A binder for this site on a TetR family transcriptional regulator has to cover a chemically mixed surface. Its helices and loops present small residues, a histidine and an isoleucine among several acidic side chains, so nonpolar surface must be buried without leaving charged groups stranded away from water.

Target sequence: MRESASTASSPSSSASAEPRLNRRQAAKVRTRQKVLDAARDLFAERGYEPATIRDIAKGAGMSTGAVFANFQDKAELFEAVLTEDMAGLAETMKNGAGDGSTRDRLVNALSAGYHGSIDQLPLFQAIVARSWFQPVAAETRQRAATRALTDVIAGILRDGVASGELKQDADVPLLTELTWDAYLSNYRRAAYDGWTVDQLADHVGRQVDALLAGARAR

The starting minibinder, 63 residues long: EKKFDFSVYPVAVLELVRRKLRRRRAKARRRIAAGIDVGKNERELAYVLGSLARVEEQLRIKA

Here is the predicted structure of the unmutated complex.
Amino acid sequence: MRESASTASSPSSSASAEPRLNRRQAAKVRTRQKVLDAARDLFAERGYEPATIRDIAKGAGMSTGAVFANFQDKAELFEAVLTEDMAGLAETMKNGAGDGSTRDRLVNALSAGYHGSIDQLPLFQAIVARSWFQPVAAETRQRAATRALTDVIAGILRDGVASGELKQDADVPLLTELTWDAYLSNYRRAAYDGWTVDQLADHVGRQVDALLAGARAR
Amino acid sequence: EKKFDFSVYPVAVLELVRRKLRRRRAKARRRIAAGIDVGKNERELAYVLGSLARVEEQLRIKA
Repeated sequence: MRESASTASSPSSSASAEPRLNRRQAAKVRTRQKVLDAARDLFAERGYEPATIRDIAKGAGMSTGAVFANFQDKAELFEAVLTEDMAGLAETMKNGAGDGSTRDRLVNALSAGYHGSIDQLPLFQAIVARSWFQPVAAETRQRAATRALTDVIAGILRDGVASGELKQDADVPLLTELTWDAYLSNYRRAAYDGWTVDQLADHVGRQVDALLAGARAR
Repeated sequence: EKKFDFSVYPVAVLELVRRKLRRRRAKARRRIAAGIDVGKNERELAYVLGSLARVEEQLRIKA
């Protein structure tokens, strides 16, 4: 297959394929993205276990063979969806932090995370459930995918230390870990106790208050 | 009980939240029309409509 950024010109002397895609490669990228989008919707609706490749293919308007041409199995497809969704959610959380105290910035960021994710509750239940029951390599990749979110938390806390709002010796790695564990655990409240995002935001705010109490300067 | 204060968010976050709420609204309406968990989905719809009103008010203020 011939590669071309344009049908009209060849301004460089090289036949390089760096930033441009030929028509066949572009079609493959669009096809892969259609599968990802359909999988995202199904995982968000049903979670991991009830979602099937057949239903994903149907949602994408494709055969199951076409799906397998892009993804080896359901686990690879889930990991690809997760990678995209966590990057987007991290951006939302970062933008939602705003200005103010470390406490307010952290609570606002986490609340933006809940607002941005509650329509995908089964996806987050799957993240938690699979974290205990997957091969080591898959667990490592999942943890890497969620690092985008924990980096937002850690950044806000480091800013608090730098500003003097938190103690200079505050254990930012531990506070980050505890904040993330509390945040992630709260999805169970939405799933089983019927909590709204208003309730999640209020509750995580109280948890942040408890976690920061010992770290505040003076 | 306490309602989240959307005034703290920039437009980009409010627009994302509105998009997510619209998806939830559409899903709740479809499930009600299909007779699936009608009481539960009616409560979801009422909550989503209330949240949408608050988000849309903030978008109008910040326009």

All structures here are computed, and all outcomes come from evaluating the predicted interface rather than from measurement.

## V17->H + K20->N

The predicted affinity of V17->H + K20->N is far lower than that of the starting design, our first running best. In the binder's first helix, V17 rests against target H115, while K20 forms a salt bridge with target D119 and hydrogen-bonds to the G116 backbone. The variant cannot be placed reliably, and either mutation could be responsible.

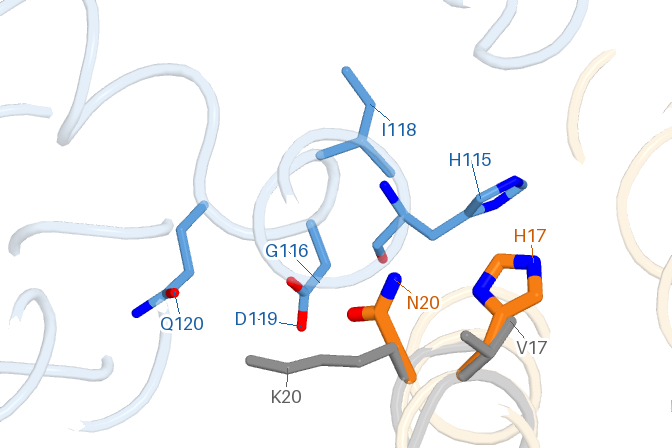
V17->H + K20->N overlaid on the earlier pose, with old side chains gray, new ones orange, and target H115, G116, I118, D119 and Q120 blue. The close-ups each come from a single predicted structure, whose polar contacts are dashed; some don't hold up in repeat predictions, and the text doesn't count them.

## E1->Q

Between the running best and E1->Q, neither is clearly the better predicted binder. Neither terminal side chain holds a steady contact with the target, and E1 stays.

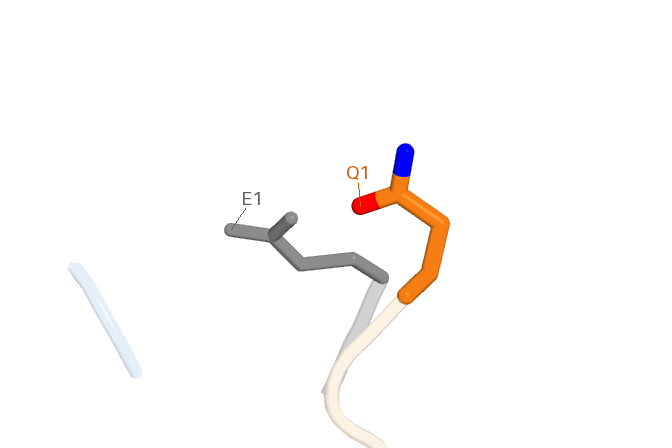
E1->Q, with no target residue near enough to draw.

## F6->W + L16->S

In the modelled complex, F6->W + L16->S binds far less favorably than the running best. Binder F6 lies against target H115, and L16 only grazes target T92 and G116. With no dependable pose, crowding by the larger ring cannot be distinguished from loss of the leucine.

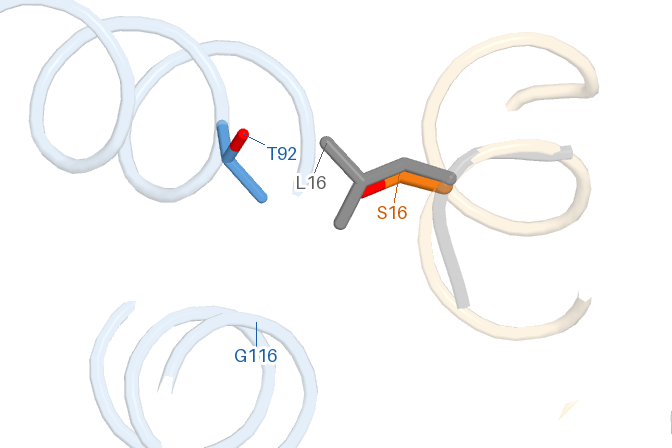
L16->S overlaid on the earlier pose, beside target T92 and G116.

## V17->I

V17->I leaves predicted affinity greatly diminished versus the running best. Valine touches target H115, and with just one more carbon this design no longer docks convincingly. The contacts do not explain so large an effect.

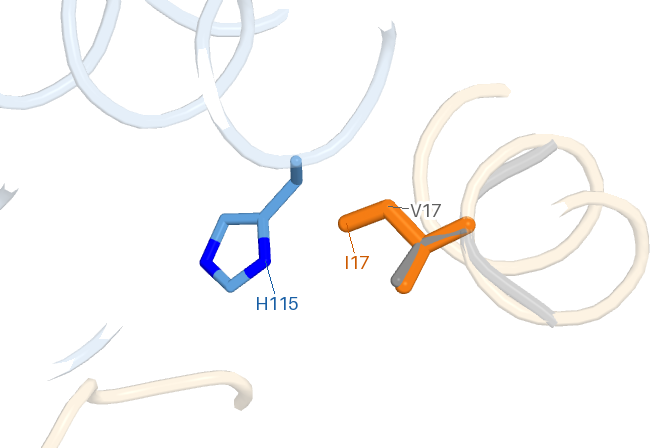
V17->I overlaid on the earlier pose, beside target H115.

## R24->Y

The computed affinity of R24->Y is higher than that of the running best, and the mutation is carried forward. Tyrosine keeps arginine's contacts with target I118 and D119. Binder L21 now reaches I118 and R23 settles against D119, although K20 loses its hydrogen bond to the target backbone. A ring probably covers the nonpolar I118 better than a flexible, charged chain does.

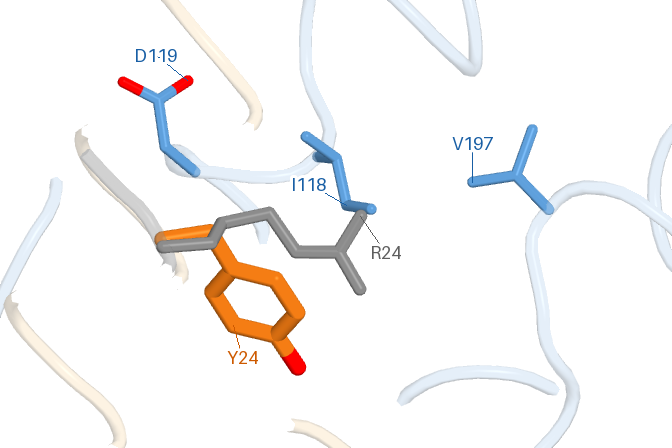
R24->Y with target I118, D119 and V197.

## E1->R

Of the running best and E1->R, the better predicted binder is the running best, by far. Binder E1 only brushes target Q199, so its contacts hardly account for the variant's lack of a reliable pose.

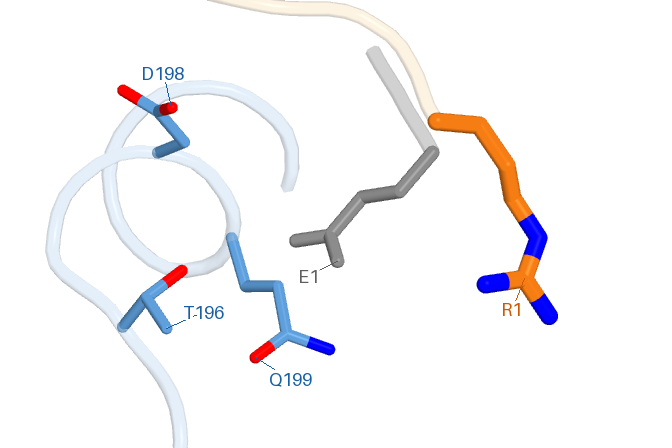
E1->R with target T196, D198 and Q199.

## Y9->E + Y24->F

As modelled, Y9->E + Y24->F binds much less favorably than the running best. Binder Y9 covers target G96, N108 and A112 and hydrogen-bonds to the backbone of the latter two, while Y24 covers target I118 and D119. The variant's placement is uncertain. A carboxylate facing backbone carbonyls could be costly, but this pair does not isolate that effect.

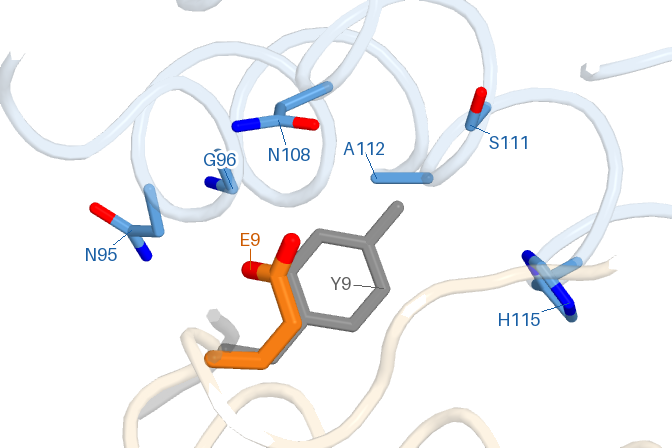
Y9->E overlaid on the earlier pose, near target G96, N108, S111 and A112.

## K2->A + K20->R

With K2->A + K20->R, predicted affinity falls far below that of the running best. Binder K2 and K20 form salt bridges with target D202 and D119, respectively. Alanine removes a charge whereas arginine keeps one, but without a trustworthy pose the cause remains open.

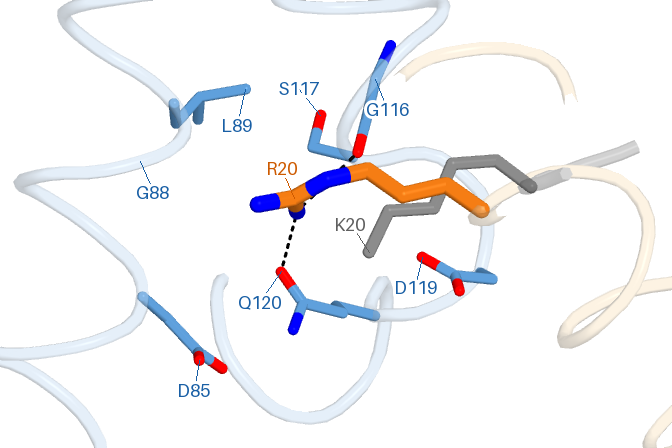
K20->R with nearby target residues, including G116, D119 and Q120.

## Y24->F

The expected affinity of Y24->F is about the same as that of the running best, so Y24 stays. Phenylalanine meets the same target residues, I118 and D119, suggesting that the hydroxyl is dispensable. This also points to Y9->E as the likely trouble in the earlier pair.

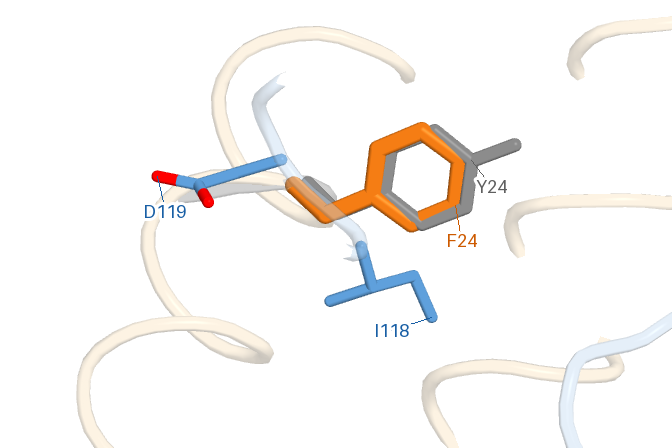
Y24->F with target I118 and D119.

## V17->L + Y47->L

Between V17->L + Y47->L and the running best, the prediction strongly favors the running best. Binder L17 still touches target H115. In the second helix, L47 keeps target T196 but loses tyrosine's contact with D198, including hydrogen bonds to its side chain and backbone. Binder Y9 also lets go of target N108, and K20 lies less closely against target D119. Leucine's lack of a hydroxyl is a plausible cause, though L17 may contribute.

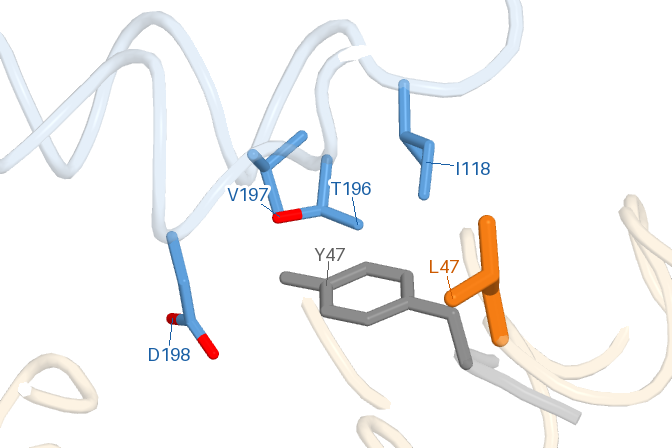
Y47->L with target I118, T196, V197 and D198.

## K2->R + Y47->H

In the calculations, K2->R + Y47->H binds far less favorably than the running best. The mutations alter the partners of target D202 and D198 together, and no reliable pose emerges. Histidine may be too short to reproduce tyrosine's hydrogen bonds, but its effect is not isolated.

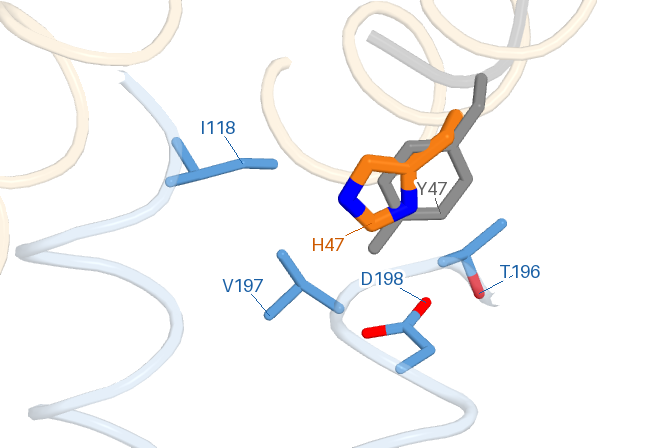
Y47->H with target I118, T196, V197 and D198.

## R23->W

R23->W sharply reduces predicted affinity relative to the running best. Binder R23 lies along target D119 and forms a salt bridge with it. The variant has no well-defined placement, perhaps because a bulky, neutral indole cannot replace that charge pairing.

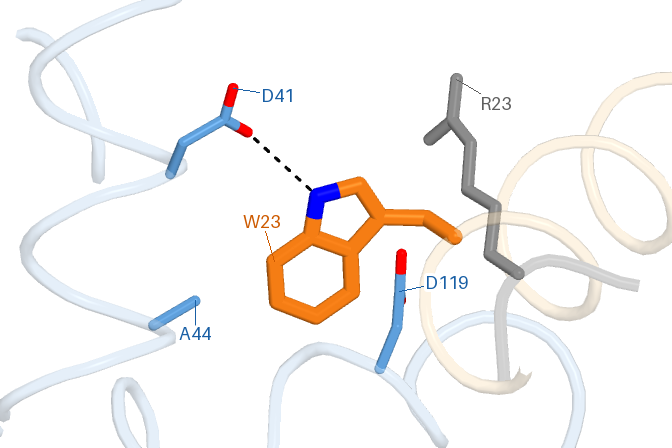
R23->W with target D41, A44 and D119.

## K2->H

The modelled affinity of K2->H is far lower than that of the running best. Lysine pairs with target D202, whereas histidine is shorter and mostly uncharged at neutral pH. Losing that salt bridge may explain why the variant does not dock reliably.

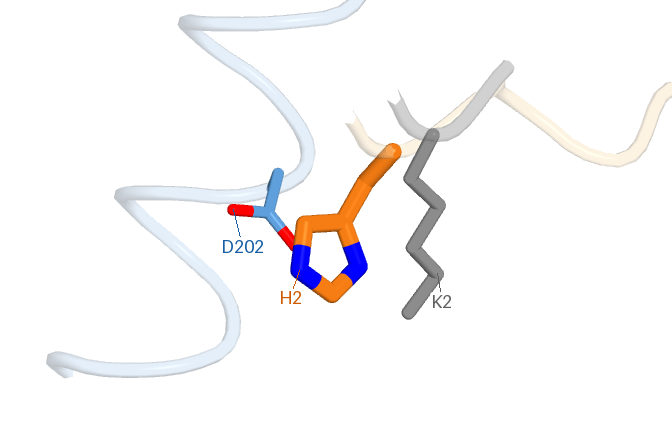
K2->H with target D202.

## Y9->F + K20->R

Of the running best and Y9->F + K20->R, the better predicted binder is the variant, and both mutations are kept. Binder F9 gives up target N108 and tyrosine's hydrogen bonds, but still covers G96 and A112 and adds S111. Binder R20 retains the salt bridge to target D119 and restores the hydrogen bond to the G116 backbone, while K3 loses its salt bridge to target D198.

Arginine's broad guanidinium may suit bridging a carboxylate and a carbonyl, though either mutation could supply the gain. Its acceptance here casts suspicion on K2->A in the earlier pair.

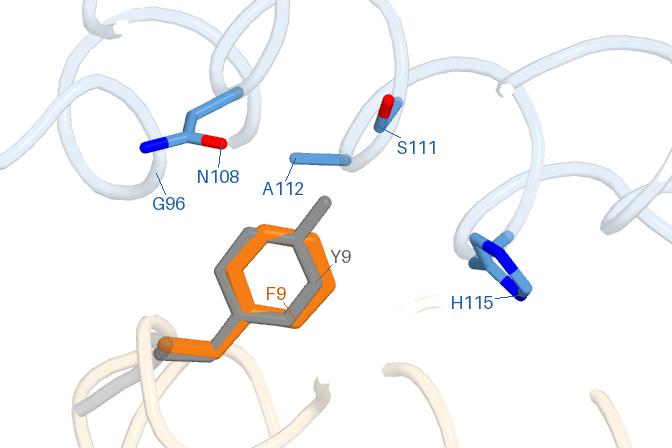
Y9->F with target G96, N108, S111, A112 and H115.

## R31->Y

In the predicted complex, R31->Y binds about as favorably as the running best and is not kept. Arginine skims target E45, whereas tyrosine rests on it and donates a hydrogen bond. Binder V8 gains target N108 while F9 loses target G96, so the changes may cancel.

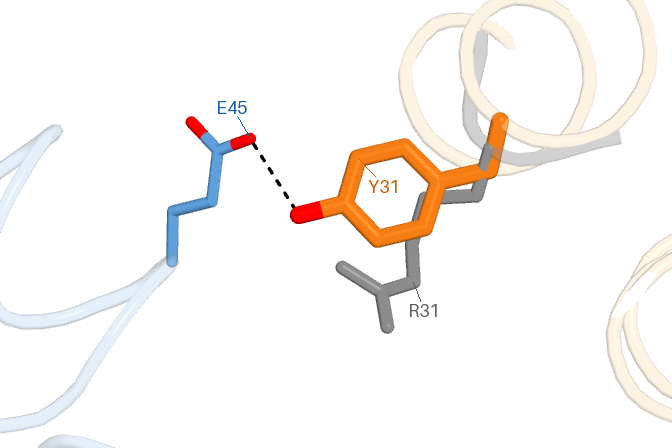
R31->Y with target E45.

## K3->L + F9->L

For K3->L + F9->L, computed affinity is diminished versus the running best. Binder L3 makes closer contact with target D198, but L9 holds only target G96, losing S111 and A112. Leucine probably spans this patch less well than a flat ring, although the two effects cannot be separated.

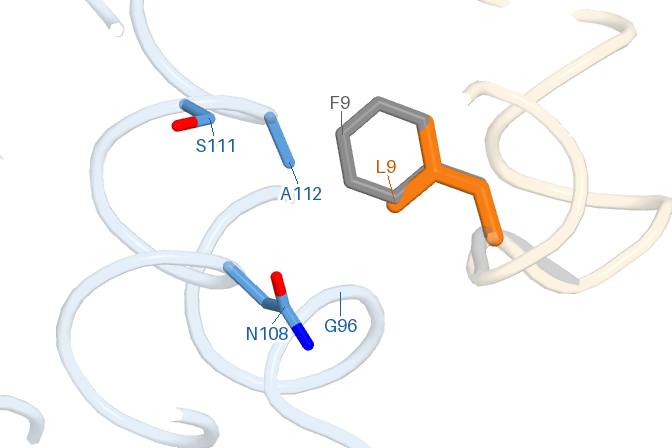
F9->L with target G96, N108, S111 and A112.

## V17->I revisited

The predicted affinity of V17->I is now higher than that of the running best, and the mutation is kept. Isoleucine retains target H115, while binder K3 gains contact with target D198 and F4 with target N108. The same mutation fared very badly before F9, R20 and Y24 were present. They may seat the helix so that the extra carbon fits, but the contacts do not establish this.

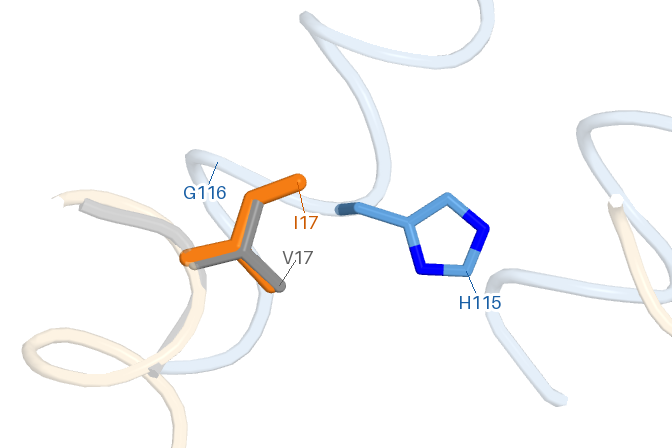
V17->I with target H115 and G116.

## What the target favors

The best design overall carries Y9->F + V17->I + K20->R + R24->Y. Its interface is confidently modelled, and it is predicted to bind far better than the start.

Final sequence: EKKFDFSVFPVAVLELIRRRLRRYRAKARRRIAAGIDVGKNERELAYVLGSLARVEEQLRIKA

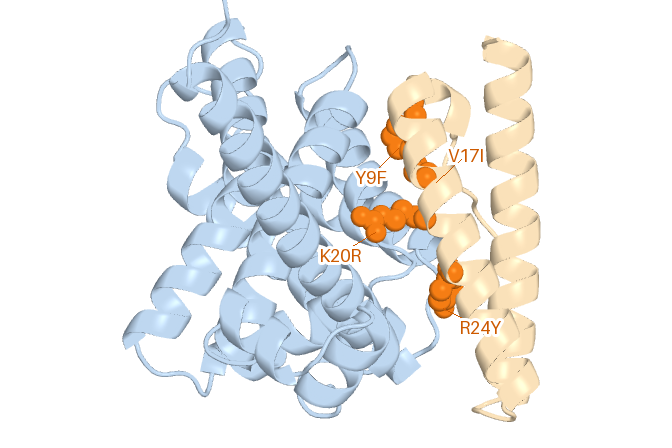
The final complex, with the target pale blue, the binder pale orange and the mutated side chains as orange spheres.

The predictions favor nonpolar cover for the target's uncharged patches. Binder F9 spreads a ring over target G96, S111 and A112, with F4 nearby on target N108 and S111. Binder F6 and I17 meet target H115, although isoleucine helps only in the later background. At binder position 24, either tyrosine or phenylalanine suits target I118.

The target's acidic groups appear to want long, polar partners: binder R20 and R23 for D119, K2 for D202, and Y47 and R54 for D198, which also takes a hydrogen bond from the F4 backbone.

The predictions argue against arginine at binder position 1, histidine at 2 and tryptophan at 23. Less certainly, since the evidence comes from paired mutations, they disfavor removing the ring at 9, the positive charge at 20 or the tyrosine at 47.